User: The target is the bacterial toxin RelG: MAWRAELSPRALKQLSKLDKPTARRIIDYLRETASGEDPRSRGKGLTGNLAGLWRYRVGNYRIIASIEDDELLILAINIDHRSRIYR

The starting antibody Fv, with heavy (HC) and light (LC) chains each numbered sequentially, is: VH: QVQLVQSGAEVKKPGSSVKVSCKASGGDFSLYETSWVRQAPGQGLEYLGEVRPALGKLNYNKKFKGRVTITADKSTSTAYMELSSLRSEDTAVYYCARLDGGGLTPEFNSAYWGQGTMVTVSS VL: DVVMTQSPLSLPVTLGQPASISCRSSQSLLHNDGNTLLNWFQQRPGQSPRRLIYKVSNRASGVPDRFSGSGSGTDFTLKISRVEAEDVGVYYCMQQVGDALTFGQGTKLEIK

Predicted starting complex, target first:
């Protein structure tokens, strides 16, 4: 059973605005998480308006993902800086 | 596991162009950089540029201003580097590489290099 | 561009003895996320390079523990505690902080 990671158009645009080391670190994290057996072994399930979504953290960035069990897919939908949004 | 396989050696005349291919297997070709690095005989490693296909991002070493063109074909997982207006000092082995460096485990922090493509520029 | 300067450029070593290679960068390699993005590569004769060390001191997969890296800011060191015959080759430091990747000139390690 092999999970895969993808990024939404929004997440790709957000990623493109980051410097190379940061973007690389986030991509590596997502791929490493997908290489394991359980994408939920890291991060935390979200509640409230984001119920059903999952959150990962990489350095000062939060990654909001949709974990699609039927597709074995981790879909990153939002990448944002912690200090700007979740202070 | 990622594997990078490059096109074969080329002999070129000064003033012409060369296009080297780099086919990736394994991993997410479009999400990562494919970097190009060359090595003249007996010399060190020199960065040429890179592409990140999913982001539509390119970067070029300014030293090669206008002579290097890097492209990618996502459907074949293949990156290309074209060097124009060749000179004898462009004789080198040309490598493609994926230089990942941000993962949490040693397996995701290994670099992957193609086998190299010898380009000889002679009259 | 970040200039990377290695010393020595030629390093003859007796088998079983330690070796040390220095690398200096023209500017700090400390990224604002707290990581220092300094790599060491090994190129054995006739082969493509392989990564030995990433982020100053972390060994890549399959790299023996006789290889170690240290340093901070602009000054870095690769050490081999006991040189073996298979260690012959050229060693390069490389930075990943800037837009363009840059390498040191290389240090050729030979068994004398």
């Amino acid at each position: 059973m092999a999970w895969r990671a993808e990024l939404s158009p929004r997440a790709l645009k957000q990623l493109s605005k980051l410097d190379k080391p940061t973007a690389r670190r986030i991509i590596d994290y997502l791929r490493e998480t997908a290489s394991g057996e359980d994408p939920r072994s890291r991060g935390k399930g979200l509640t409230g308006n984001l119920a059903g979504l999952w959150r990962y953290r990489v350095g000062n960035y939060r990654i909001i993902a949709s974990i699609e069990d039927d597709e074995l897919l981790i879909l990153a939908i939002n990448i944002d800086h912690r200090s700007r949004i979740y202070r | 596991q990622v594997q990078l396989v490059q096109s074969g050696a080329e002999v070129k005349k000064p003033g012409s162009s060369v296009k080297v291919s780099c086919k990736a297997s394994g991993g997410d070709f479009s999400l990562y950089e494919t970097s190009w690095v060359r090595q003249a005989p007996g010399q060190g490693l020199e960065y040429l540029g890179e592409v990140r296909p999913a982001l539509g991002k390119l970067n070029y070493n300014k030293k090669f201003k206008g002579r290097v063109t890097i492209t990618a074909d996502k459907s074949t997982s293949t990156a290309y580097m074209e060097l124009s207006s060749l000179r004898s000092e462009d004789t080198a082995v040309y490598y493609c590489a994926r230089l990942d460096g941000g993962g949490l485990t040693p397996e995701f922090n290994s670099a992957y290099w193609g086998q190299g493509t010898m380009v000889t520029v002679s009259s | 561009d970040v200039v990377m300067t290695q010393s020595p450029l030629s390093l003859p070593v007796t088998l079983g003895q330690p070796a040390s290679i220095s690398c200096r960068s023209s500017q700090s390699l400390l990224h604002n996320d707290g990581n220092t993005l300094l790599n060491w590569f090994q190129q054995r004769p006739g082969q493509s390079p392989r990564r030995l060390i990433y982020k100053v001191s972390n060994r890549a997969s399959g790299v023996p523990d006789r290889f170690s890296g240290s340093g901070s800011g602009t000054d870095f060191t690769l050490k081999i505690s006991r040189v073996e015959a298979e260690d012959v080759g050229v060693y390069y430091c490389m930075q990943q902080v800037g837009d363009a990747l840059t390498f040191g000139q290389g240090t050729k390690l030979e068994i004398k």

Advisor: All structures and binding effects here are computed predictions, not measurements.

User: In the first trial, is the antibody a worse binder after HC G101->L?

Advisor: Yes, it is predicted to bind far worse. The CDR-H3 glycine only grazes target R24 and D28, and leucine leaves no reliable binding pose. The loop may need glycine's small size or flexibility.

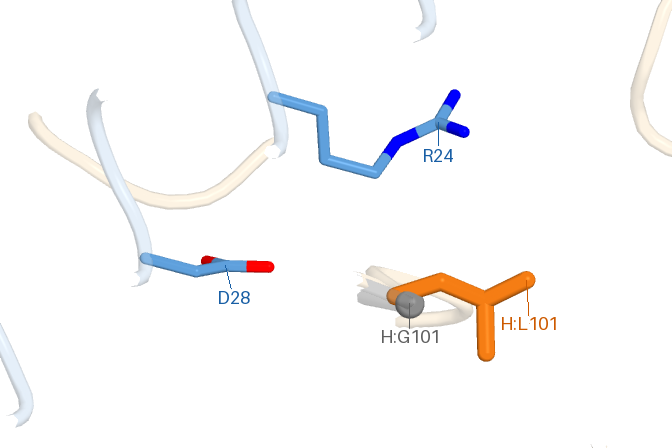
HC G101->L near target R24 and D28, with the old residue gray, the new orange and the target's blue. The close-ups each come from a single predicted structure, whose polar contacts are dashed; some don't hold up in repeat predictions, and the text doesn't count them.

User: Is binding diminished with HC L55->I?

Advisor: No, predicted binding is about the same. In CDR-H2, leucine rests against target L12 and L15. Isoleucine trades L15 for target S16, while HC K57 loses its packing there. The exchange seems even, and leucine stays.

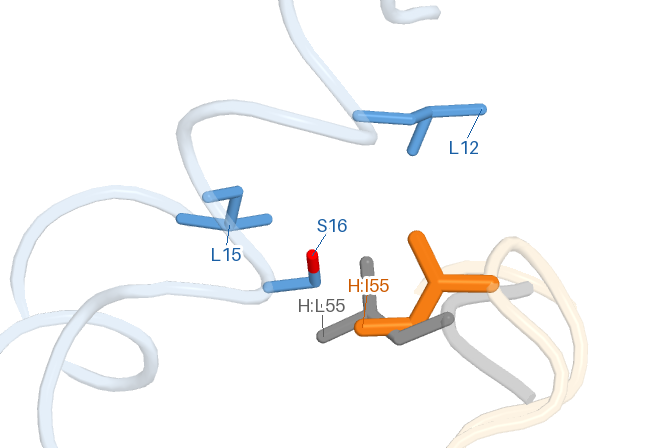
HC L55->I with target L12, L15 and S16.

User: Is HC L99->R an upgrade?

Advisor: No, a large predicted downgrade. This CDR-H3 leucine has no consistent target contact, and the variant cannot be placed reliably, so contacts do not explain the loss.

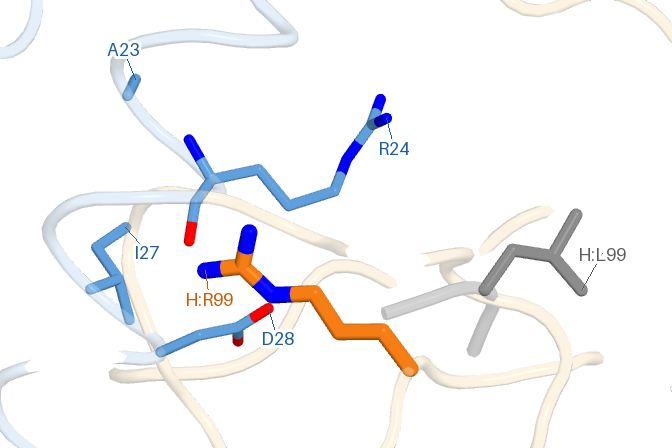
HC L99->R overlaid on the earlier pose, with target A23, R24, I27 and D28.

User: What does LC H31->Y do to affinity?

Advisor: It sharply reduces predicted affinity. The CDR-L1 histidine hydrogen-bonds to target D19 and lies against P21. With tyrosine the pose is uncertain; its longer side chain may not preserve that pairing.

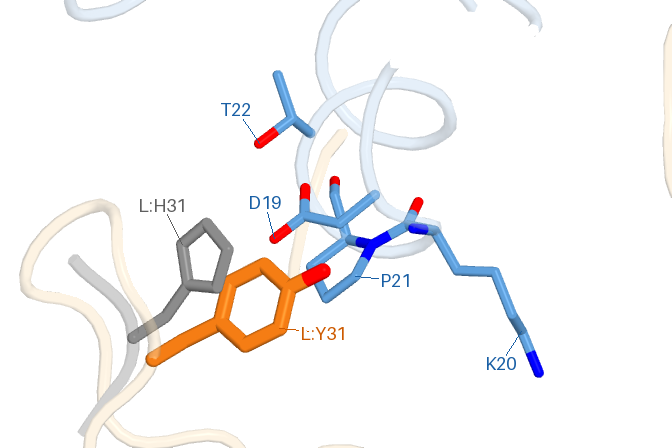
LC H31->Y overlaid on the earlier pose, with target D19 through T22.

User: Does HC G101->K make a worse binder?

Advisor: Yes, a far worse one in the prediction, with no dependable pose. Lysine could in principle pair with target D28, but it also brings bulk and positive charge near target R24, which glycine merely brushes.

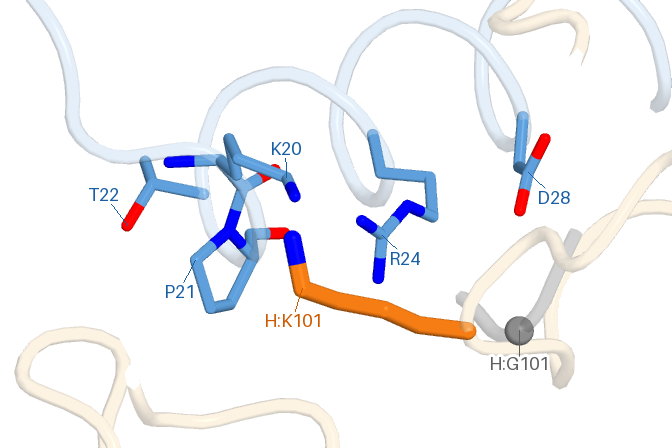
HC G101->K overlaid on the earlier pose, with target residues including R24 and D28.

User: Is binding diminished in the HC G101->N variant?

Advisor: Yes, modelled binding is greatly diminished, and the pose is unresolved. Hydrophobic, charged and now neutral polar replacements all fare badly, suggesting that this spot beside target R24 and D28 needs glycine itself.

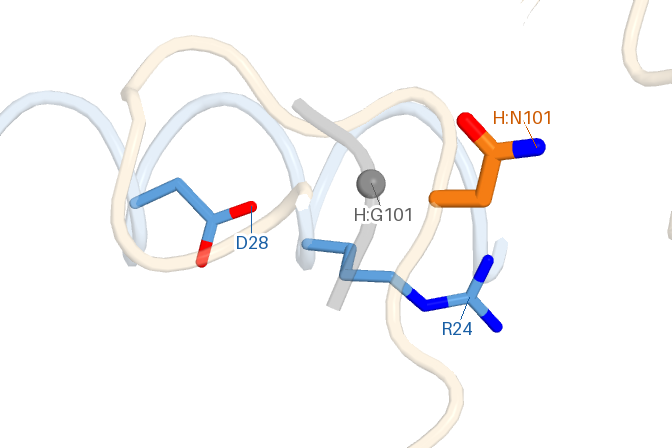
HC G101->N overlaid on the earlier pose, with target R24 and D28.

User: Is HC D100->A an upgrade?

Advisor: No, a steep computed downgrade. The CDR-H3 aspartate sits near target D28, another negative charge. Alanine removes that apparent repulsion yet yields no trustworthy pose, so the contacts leave this result unexplained.

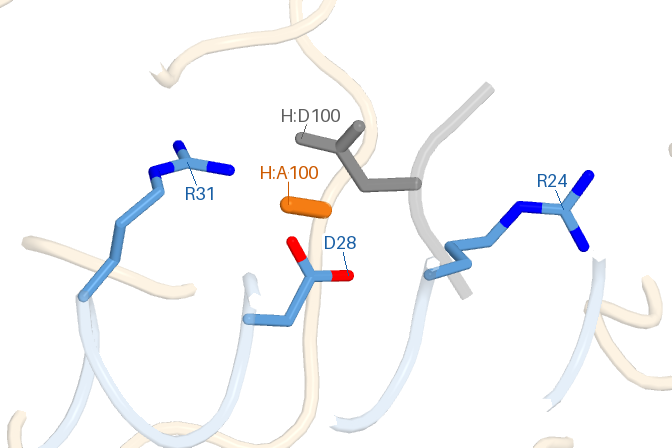
HC D100->A with target R24, D28 and R31.

User: How does HC A54->G affect affinity?

Advisor: It reduces expected affinity. The CDR-H2 alanine lightly touches target L12, while the glycine variant has no clear placement. Removing the methyl group may loosen the loop.

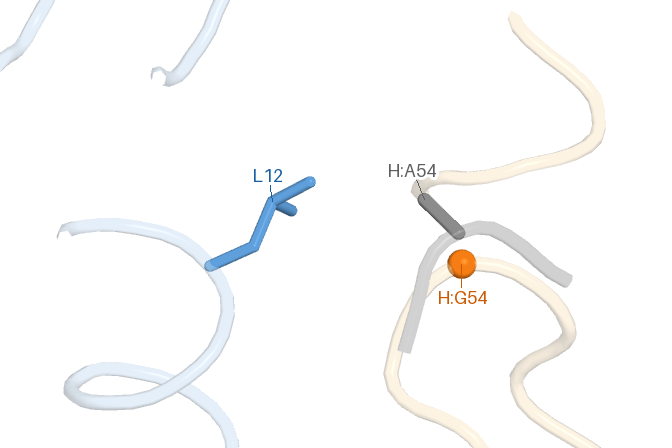
HC A54->G with target L12.

User: Is the antibody a worse binder after HC G103->L?

Advisor: Yes, it is predicted to bind far worse. This CDR-H3 glycine hydrogen-bonds to target D28 through its backbone. Leucine gives no convincing pose, perhaps because a side chain disturbs the loop's shape.

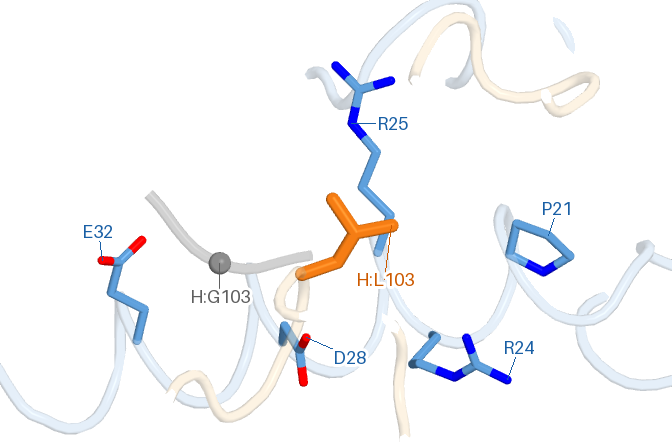
HC G103->L overlaid on the earlier pose, with target P21, R24, R25, D28 and E32.

User: Does LC H31->R diminish binding?

Advisor: Yes, predicted binding falls steeply, and the placement is uncertain. Although arginine could complement target D19, it fares badly like tyrosine. Histidine's compact ring may be what fits target D19 and P21 together.

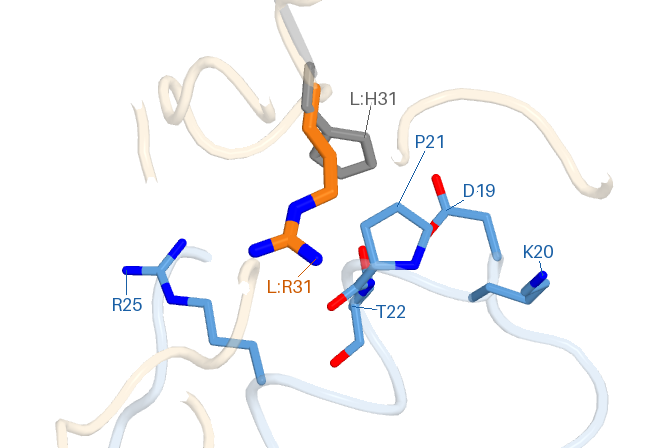
LC H31->R overlaid on the earlier pose, with target D19 through T22 and R25.

User: Is HC Y32->E an upgrade?

Advisor: Yes, a predicted upgrade. The CDR-H1 tyrosine lies against target I27 and R31 and hydrogen-bonds to D28. Glutamate keeps only the R31 contact but adds a salt bridge there, which plausibly outweighs the losses. The substitution enters the parent sequence, the best design so far and the basis for comparison.

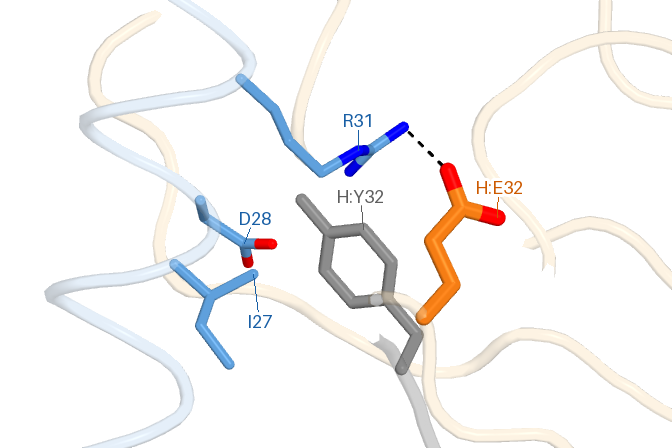
HC Y32->E with target I27, D28 and R31.

User: What does HC G103->Y do to affinity?

Advisor: It lowers computed affinity. In this parent, glycine only skims target D28 and E32. Tyrosine packs against target P21, R24, R25 and D28 and makes a backbone hydrogen bond to D28. Those added contacts do not explain a loss; as with leucine, loop strain might. Glycine stays.

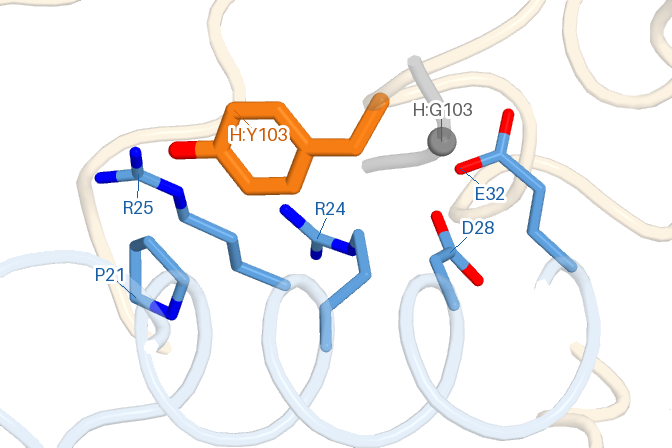
HC G103->Y with target P21, R24, R25, D28 and E32.

User: Does HC R52->W bind worse than the parent sequence?

Advisor: No, it is predicted to bind better. The CDR-H2 arginine touches target I27 but puts positive charge near target R24. Tryptophan spreads across target K20, A23, R24 and I27, probably replacing repulsion with broad packing.

Elsewhere, HC L31 trades packing against target R31 for I27 and gains a backbone hydrogen bond to target R24, while LC Q96 loses one. HC L55 also reaches target S16. This substitution is carried forward.

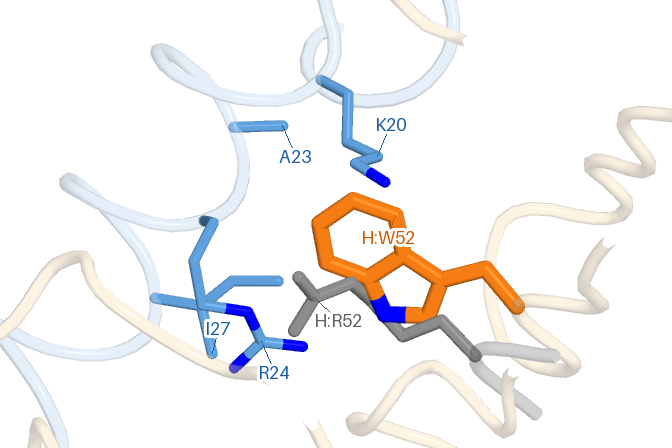
HC R52->W with target K20, A23, R24 and I27.

User: Is binding diminished with HC D100->G?

Advisor: No, modelled binding is enhanced. In this parent, aspartate rests against target R24 and forms a salt bridge with it; glycine makes a backbone hydrogen bond instead. HC L31 regains target R31, and HC L55 releases target S16.

Glycine may allow a backbone shape that aspartate and alanine disfavor, although the alanine trial uses a different parent, so the comparison is indirect. Glycine joins the parent sequence.

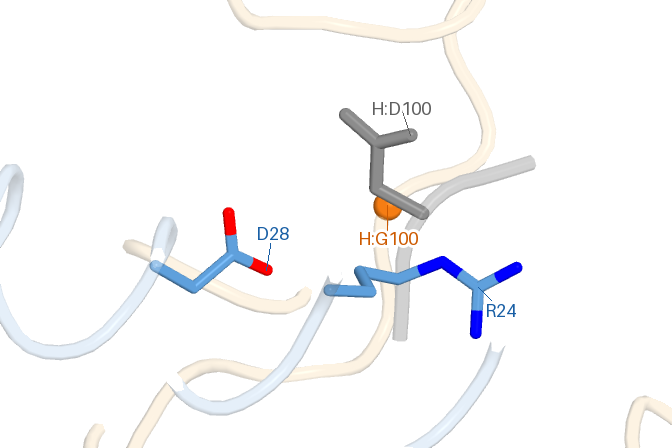
HC D100->G with target R24 and D28.

User: Is HC L104->I an upgrade?

Advisor: No, more of a predicted sidegrade. At this CDR-H3 position, both residues lean on target Y29 and make a backbone hydrogen bond to target E32. Isoleucine also packs against that glutamate without evident benefit, so leucine stays.

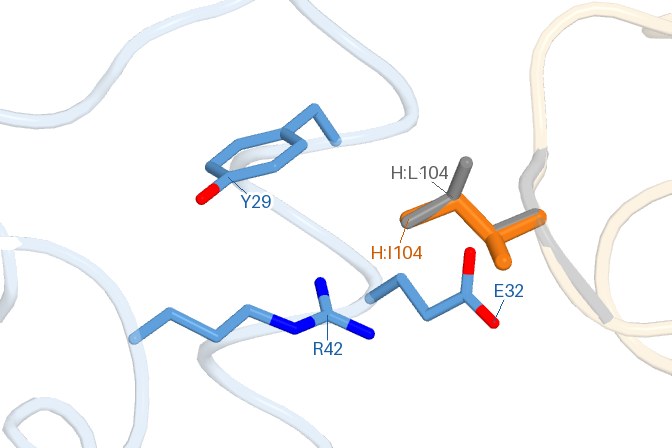
HC L104->I with target Y29, E32 and R42.

User: Which design ranks best overall?

Advisor: HC Y32->E + HC R52->W + HC D100->G, which is predicted to bind far better than the start.

Its sequence is: VH: QVQLVQSGAEVKKPGSSVKVSCKASGGDFSLEETSWVRQAPGQGLEYLGEVWPALGKLNYNKKFKGRVTITADKSTSTAYMELSSLRSEDTAVYYCARLGGGGLTPEFNSAYWGQGTMVTVSS VL: DVVMTQSPLSLPVTLGQPASISCRSSQSLLHNDGNTLLNWFQQRPGQSPRRLIYKVSNRASGVPDRFSGSGSGTDFTLKISRVEAEDVGVYYCMQQVGDALTFGQGTKLEIK

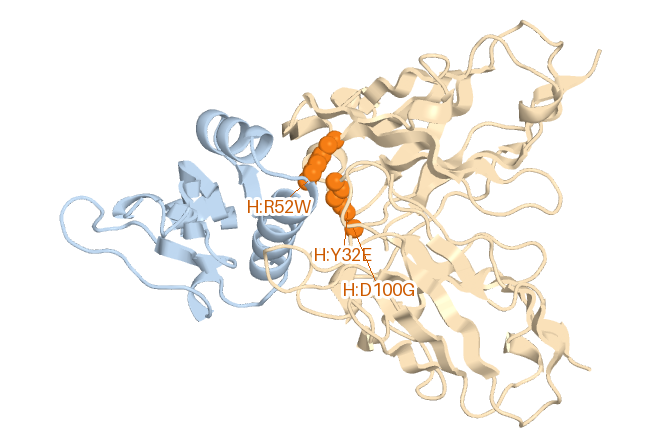
The whole complex, with RelG pale blue, the antibody pale orange and the substituted side chains as orange spheres.

User: What does this target want from a binder?

Advisor: The predictions favor acidic side chains facing its basic residues: HC E32 at target R31, HC E33 at target K20 and R24, HC E50 at target K20, and LC D33 at target R25.

They also favor a broad aromatic at HC 52, covering target K20, A23, R24 and I27. Further packing comes from HC L31 at target L7, I27 and R31, and HC F108 at target R31, E32 and S35. Leucine or isoleucine serves at HC 55, beside target L12, and at HC 104, beside target Y29. Histidine is preferred at LC 31, against target D19 and P21.

CDR-H3 relies heavily on backbone hydrogen bonds: its glycine run at HC 100 to 103 engages target R24 and D28, while HC L104 and T105 engage target E32.

The predictions argue against side chains at HC 101, bulk at HC 103, arginine at HC 52 or 99, and tyrosine or arginine at LC 31. Smaller is not always better, either: in the starting background, they disfavor both glycine at HC 54 and alanine at HC 100.